The target was a STAS domain-containing protein from Bdellovibrio.

Target sequence: MSLQLSFSIADKTTTISLKGALNEYSSALNGVEVNPQFDLTLDLKDLTSINSLGIRNFHSWIYSIECQRLRLLHCPRVFVHQLNLVNGFLPPKAEIESFFVPYFSEASGEETSVLFTKFLEYKAVNGKTKISFPKVTDSQGNPMELDVLKEVYFRFLDFYS

Starting minibinder sequence: VTLTIERRLDPDGRVTITLELDGDTVRLTLELDADDPEQLAWADRMVERFERLAEEFEAARRR

Backbone model:
Amino acid sequence: MSLQLSFSIADKTTTISLKGALNEYSSALNGVEVNPQFDLTLDLKDLTSINSLGIRNFHSWIYSIECQRLRLLHCPRVFVHQLNLVNGFLPPKAEIESFFVPYFSEASGEETSVLFTKFLEYKAVNGKTKISFPKVTDSQGNPMELDVLKEVYFRFLDFYS
Amino acid sequence: VTLTIERRLDPDGRVTITLELDGDTVRLTLELDADDPEQLAWADRMVERFERLAEEFEAARRR
């Protein structure tokens, strides 16, 4: 499966789950209709890869969509990379509600992704993002450390609340 | 290019429409409240839009 889109509507909110790859077949997003009077929530948990055509297709689509609130959930590393790389990738009203942060254990070699959620691990304070880094341990109890550069990976939070 | 459409009534009374374009290249799943006419009308429009998209993919393959 190259691209899977799952749609549901509840409580005046359209939820779209995007799974797989954003690529040349992501022009299928042009067939998507959302109610402009509803909130739009995108669940990106299972998005696995993005190429240059996928970036263009997604950017064009998300800027064309009319909705009340625009919320993104479970942003994976591949998507966070795009948020940091491309200024204005999302419309200014976009809210990043949660995203994954990769961690690594030097002791065991274990890798994991930790979900950071708005108002739990990060929040805006006087126009600046404050991050509360959780203690993360591997299966043996050893501490795990960020597998990303702090000053690079989290930069997108200054642009999206 | 093959567009497959399946409609299913779930045990909880929801209707699920699955559209598959060209096998497993693109899949849409619409979960609907069968008692909400606005959702049913929306689903009809989504099916129609994806039927047109499938025709565009077929036209592109011929070029």

All structures and binding effects described here were computed, and it would take experiments to confirm them.

Trial 1 introduced M46F/L53Y into the starting design, the initial reference, and ranked about level with it. On the binder's helix, M46 had rested against target F7, V32 and E33, and the phenylalanine kept only F7 and V32. L53 had touched target A28, while the tyrosine also reached G31 and hydrogen-bonded to S27 and the A28 backbone. Binder W42 lost contact with target F7 and its bond to the E33 backbone, and the salt bridge to E33 passed from binder R45 to R49. Gains and losses may have cancelled, and neither mutation was kept.

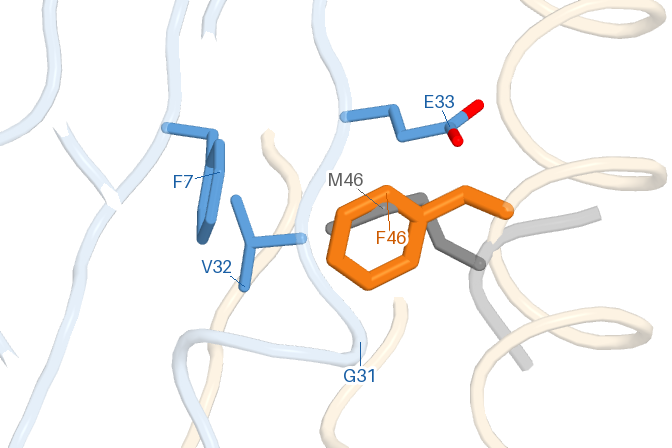
M46F near target F7, G31, V32 and E33, with the old side chain in gray, the new one in orange and target residues in blue. In every panel, a dashed line is a polar contact in that particular model; the text follows the consensus of the predictions, so the two can differ.

In trial 2, R45Q was predicted to impair binding. R45, on the binder's helix, had lain against target E33 and formed a salt bridge with it. The variant could not be placed reliably on the target, but a shorter, neutral glutamine cannot form that bridge, which was the likely cost.

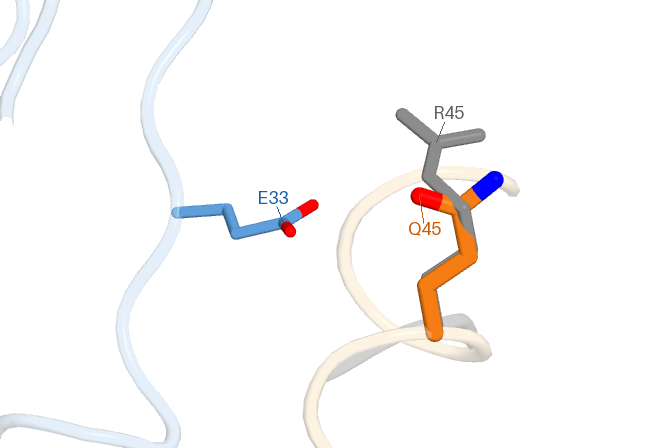
R45Q beside target E33.

M46L, in trial 3, ranked far worse than the reference and gave no dependable model of the complex. Leucine is hydrophobic like methionine, but it branches and has less reach. Since phenylalanine had been tolerated alongside L53Y, the space between target F7 and V32 may need a side chain that extends further than leucine does.

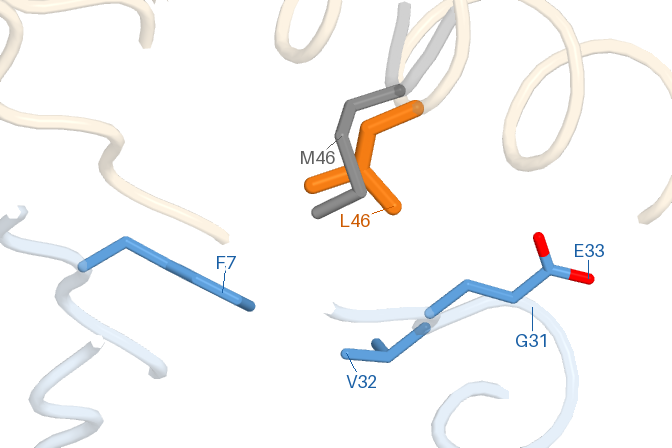
M46L with target F7, G31, V32 and E33.

Trial 4 tested E31I, which was predicted to be harmless but no help, and was not retained. This position lies on the binder's third strand, which paired with the target strand running through L3, L5 and F7. Glutamate and isoleucine both made a backbone-to-backbone hydrogen bond with target F7, a contact that needs no particular side chain.

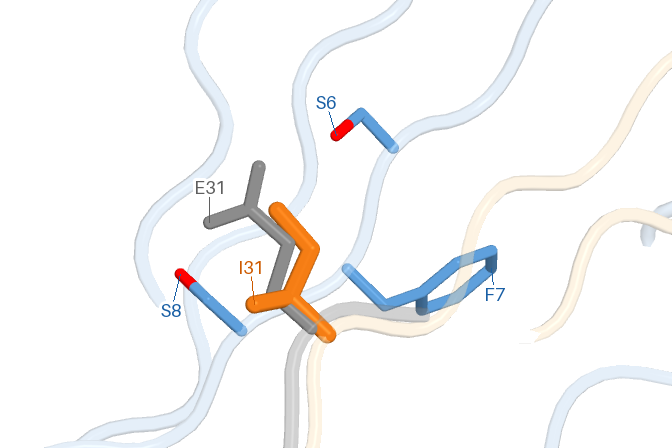
E31I next to target S6, F7 and S8.

The D24N/V26Y variant of trial 5 underperformed in silico. Binder D24, in the loop before the pairing strand, had only grazed target M1 and S2, while V26, on the strand, had sat against target A28. A tyrosine may have been too bulky there, but the variant's placement was uncertain and the two mutations were not tested separately.

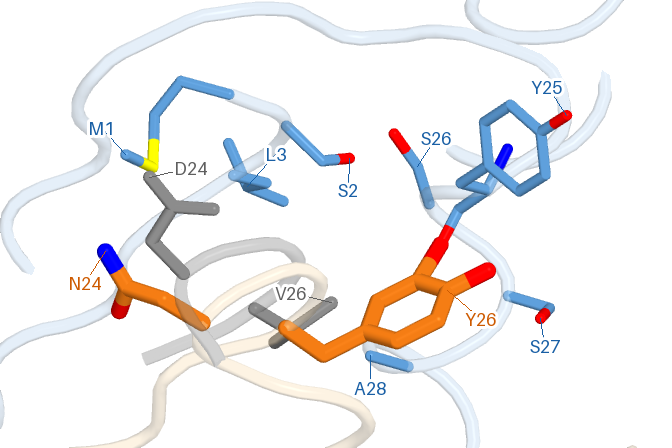
D24N/V26Y near target M1, S2, L3, Y25 and A28.

With R49K, trial 6 ranked essentially the same as the reference, which stayed in place. From the binder's helix, R49 had hydrogen-bonded to the backbone of target N30 and G31 and leaned on G31 and E33. Lysine gave up the hydrogen bonds but stayed against G31 and formed a salt bridge with E33. Either long, positive side chain seemed to suit this loop and the helix end before it.

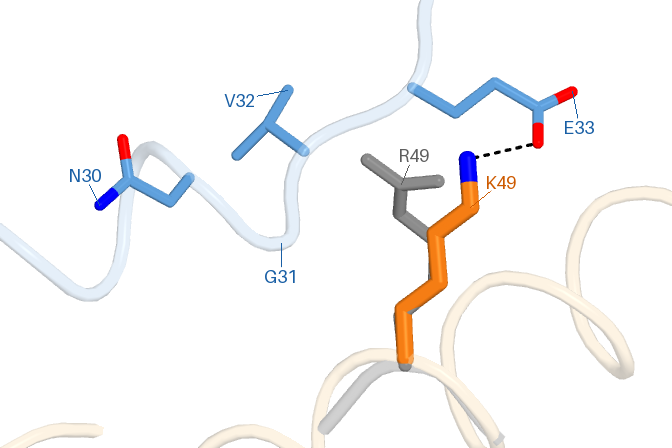
R49K alongside target N30, G31, V32 and E33.

Trial 7 combined Q39V/W42Y and was predicted to be harmful, with no trustworthy binding arrangement. Both positions are on the binder's helix. Q39 had touched target I9, and W42 had spanned target F7, I9 and E33 while hydrogen-bonding to the E33 backbone. Tyrosine lacks tryptophan's broad double ring and its NH, and valine is shorter than glutamine, so either change could have loosened this end of the interface.

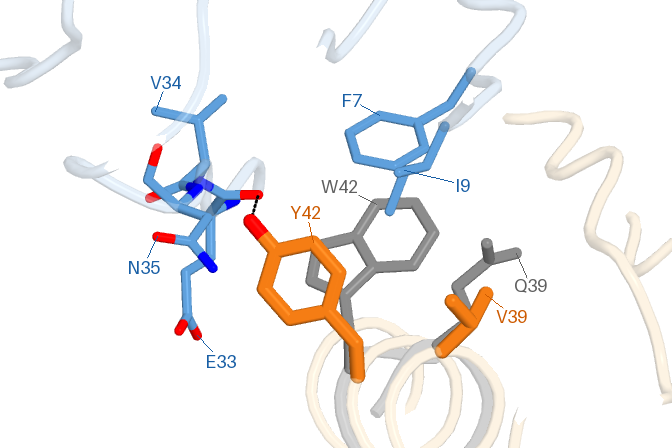
Q39V/W42Y with target F7, I9, E33, V34 and N35.

R49E ranked worse in trial 8, and its position on the target was unresolved. Glutamate cannot donate the hydrogen bonds that arginine had given to the backbone of target N30 and G31, nor form lysine's salt bridge. It would also bring a negative charge close to target E33, so it probably offered this site little that it could use.

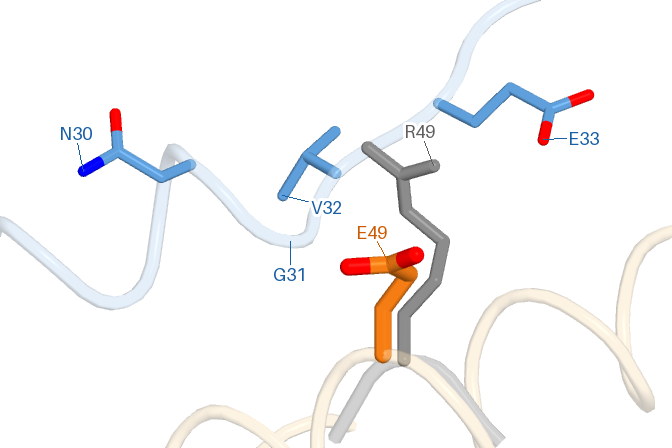
R49E near target N30, G31, V32 and E33.

In trial 9, Q39T underperformed in silico, leaving the complex poorly defined. Threonine may be too short to reach target I9 as glutamine had, and side chains that branch close to the backbone are less comfortable in a helix. Valine shares both traits, so position 39 could also have contributed to the result of trial 7.

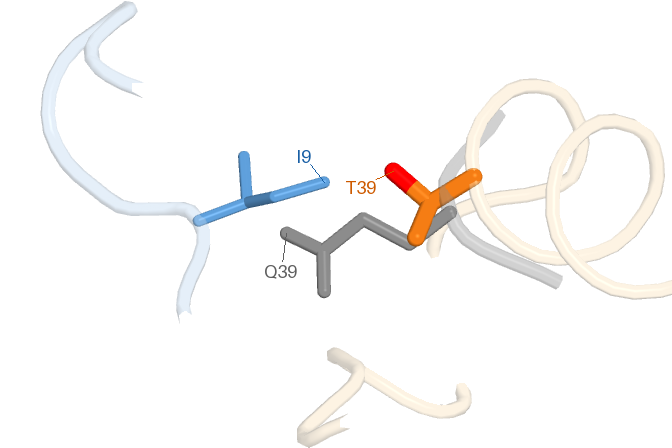
Q39T beside target I9.

L30D was predicted to impair binding severely in trial 10. L30, on the binder's pairing strand, had made a hydrophobic contact with the ring of target F7. No credible bound structure emerged, but burying a charged aspartate against that ring would be costly, and aspartate is also a poor strand former.

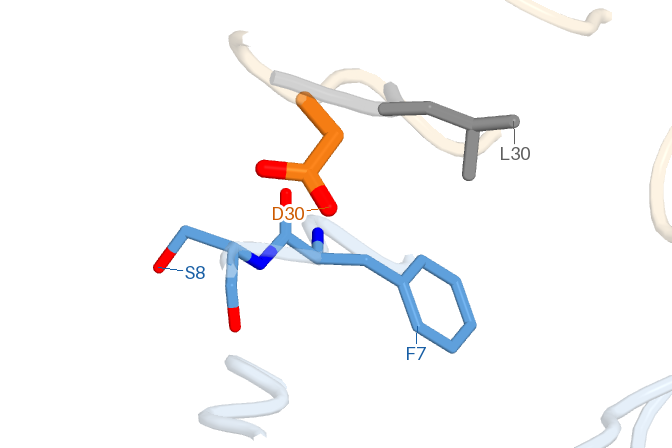
L30D near target F7 and S8, with the variant laid onto the earlier design's pose.

Trial 11 tried R49L, which ranked far worse and could not be modelled on the target with confidence. Leucine can neither hydrogen-bond to the target backbone around G31 nor pair with E33. With lysine tolerated and glutamate not, the position appeared to need a positive, hydrogen-donating group, although the contacts did not explain the greater penalty for leucine.

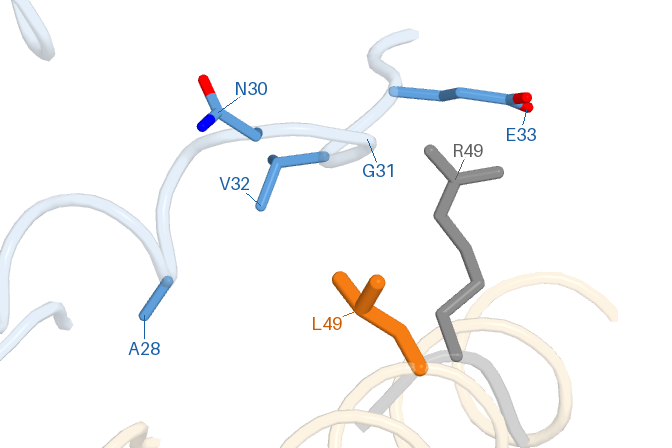
R49L with target A28, N30, G31, V32 and E33.

R27Q/F57L, in trial 12, was predicted to be harmful. On the binder's strand, glutamine preserved R27's backbone bonds to target L3 and L5 and its contact with Q4. Late in the binder's helix, F57 had brushed target S27, whereas leucine made no lasting contact. Binder F50 also came away from target A28, while binder D24 gained a hydrogen bond to target S2. Looser packing against the target's helix was a possible cause, but neither mutation was isolated.

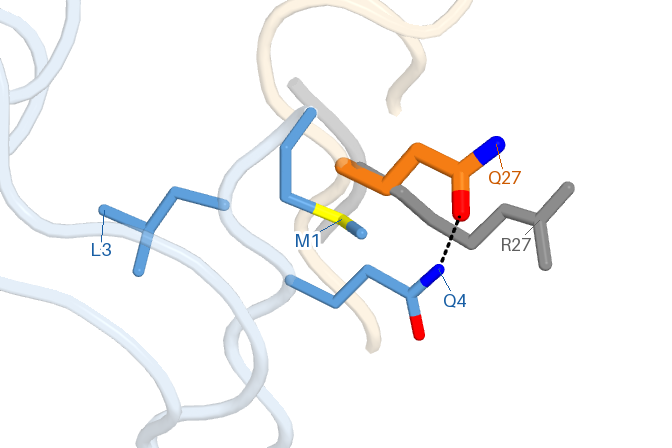
R27Q next to target M1, L3 and Q4.

Trial 13 paired T29V/L32E and underperformed badly in silico, yielding no reliable complex. Binder T29 had formed backbone bonds with target L5 and F7 and touched S6. L32, further along the same strand, had no consistent target contact, so any effect of placing a charge there may have come through the binder's own fold. This trial alone could not separate the two.

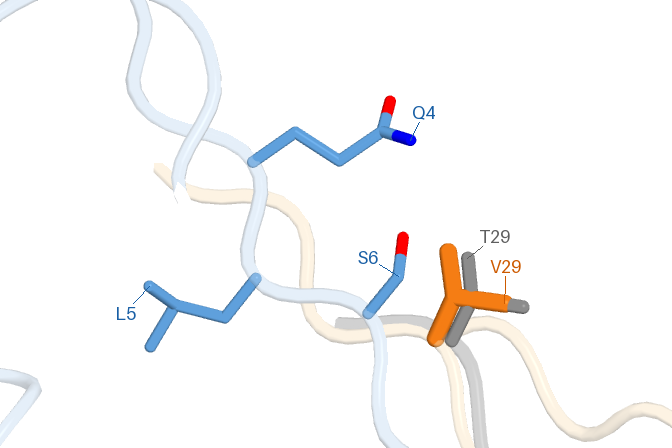
T29V beside target Q4, L5 and S6.

In trial 14, Q39L/F50E ranked far worse, and its binding mode was uncertain. Binder Q39 had contacted target I9, and F50, further along the helix, had covered target A28 and G31. Those small residues leave a flat surface that suits a ring and offers a carboxylate no charged partner. That mismatch was a plausible cause, though the leucine at 39 may have added to it.

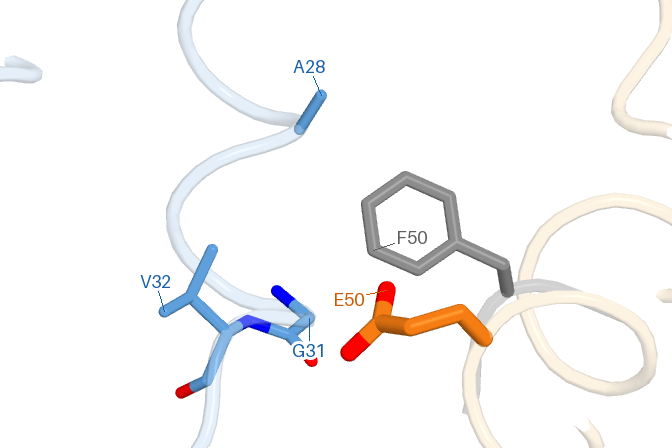
F50E near target A28, G31 and V32, with the variant laid onto the earlier design's pose.

F50Y, in trial 15, was predicted to improve binding. The ring stayed against target A28 and G31, and the tyrosine added hydrogen bonds to the backbone of A28 and V32. Its hydroxyl apparently satisfied backbone groups where the target's helix gives way to a loop, outweighing the loss of binder R49's packing against G31. This variant became the reference.

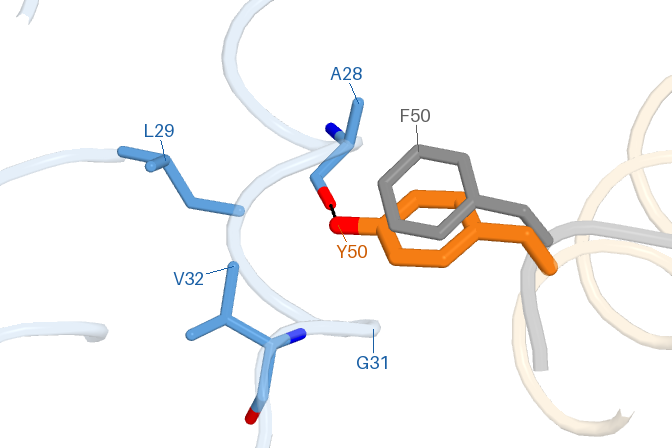
F50Y with target A28, L29, G31 and V32.

Trial 16 added E31D/L53V and outperformed that reference by a wide margin in silico. Binder D31 kept the same backbone bond to target F7. On the binder's helix, L53 had by now only skimmed target A28 and G31, whereas valine sat firmly against A28, and binder Y50 gained contact with target V32. The smaller residue may have let the helix settle closer, but the credit could not be divided between the mutations. Both were carried forward.

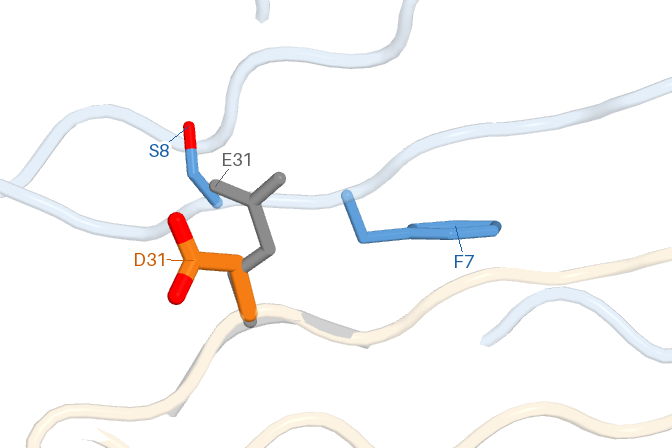
E31D next to target F7 and S8.

In trial 17, T25G ranked worse than the new reference. At the start of the binder's pairing strand, T25 had bonded to the backbone of target L3 and rested against target Y25. Glycine kept that bond and added one to target S2, but had no side chain to meet Y25. The lost packing and a more flexible strand probably outweighed the extra bond.

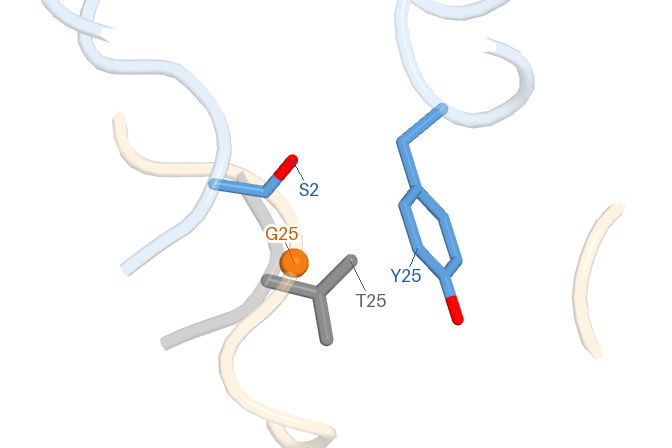
T25G near target S2 and Y25.

T29V on its own was predicted to be helpful in trial 18, and was adopted into the reference. Valine retained the backbone bonds to target L5 and F7 and the contact with S6, and also touched Q4. Nearby, binder R27 packed against target Q4 and hydrogen-bonded to it. Valine favors strands and swaps threonine's hydroxyl for a methyl group, which may have tightened the pairing. The result pointed to L32E as the problem in trial 13, although the background had changed since then.

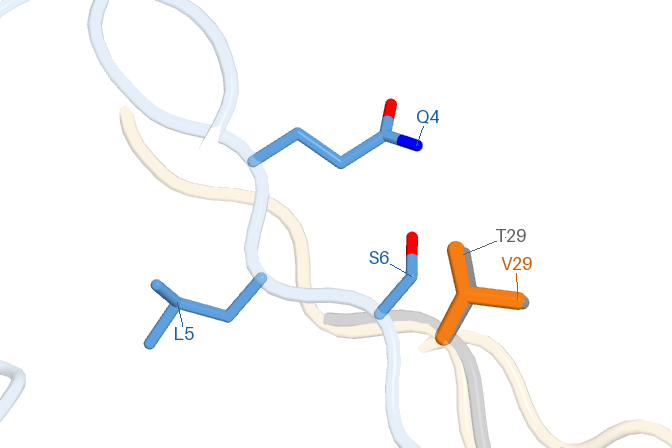
T29V with target Q4, L5 and S6.

Trial 19 applied T25G to the updated reference and was predicted to impair binding. Glycine maintained the backbone pairing with target S2 and L3 and bonded further to S2, but gave up threonine's contact with target Y25. Binder D24 and V26 came against Y25, while binder F57 lost touch with it. As in trial 17, extra hydrogen bonding did not seem to replace the side chain, and T25 was kept.

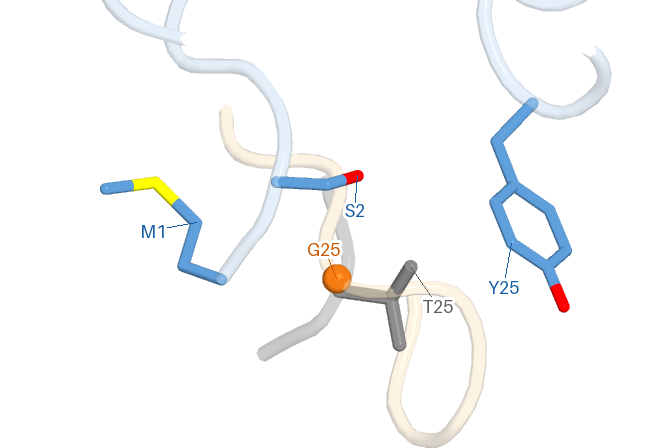
T25G beside target M1, S2 and Y25.

The best design was that of trial 18, carrying T29V/E31D/F50Y/L53V. It ranked far better than the starting design, and its interface was modelled with confidence.

Final sequence: VTLTIERRLDPDGRVTITLELDGDTVRLVLDLDADDPEQLAWADRMVERYERVAEEFEAARRR

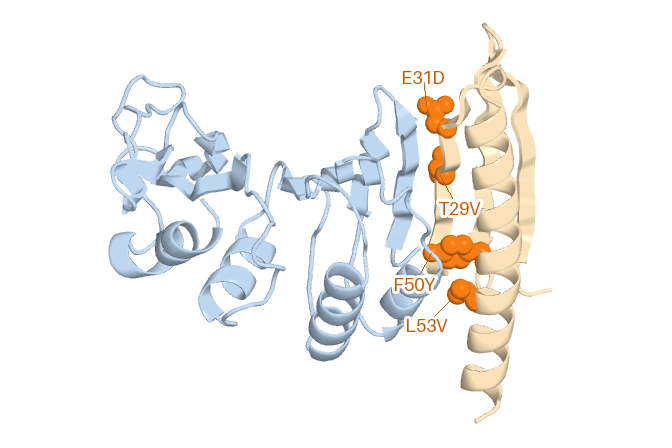
The final complex, with the target in pale blue, the binder in pale orange and side chains that differ from the start as orange spheres.

Against this target, the predictions favored a binder strand paired with the backbone from S2 to F7, together with a helix covering F7, I9 and the stretch from Y25 to E33. On the binder's strand, they favored threonine over glycine at 25 to meet target Y25, hydrophobic residues at 28 and 30 against target L5 and F7, and valine at 29. Position 31 bound through its backbone and accepted varied side chains.

On the binder's helix, the preferred set was glutamine at 39 for target I9, tryptophan at 42 and methionine at 46 around target F7, and positive side chains at 45 and 49 near target E33. Tyrosine at 50 supplied both a ring and hydrogen bonds to the target backbone, and valine at 53, tested only with E31D, fitted against target A28. The predictions disfavored an acid at 30, threonine at 39, leucine at 46 and loss of positive charge at 45 or 49. Acids at 32 and 50 and tyrosine at 26 also looked risky, though each was seen only in a double mutant.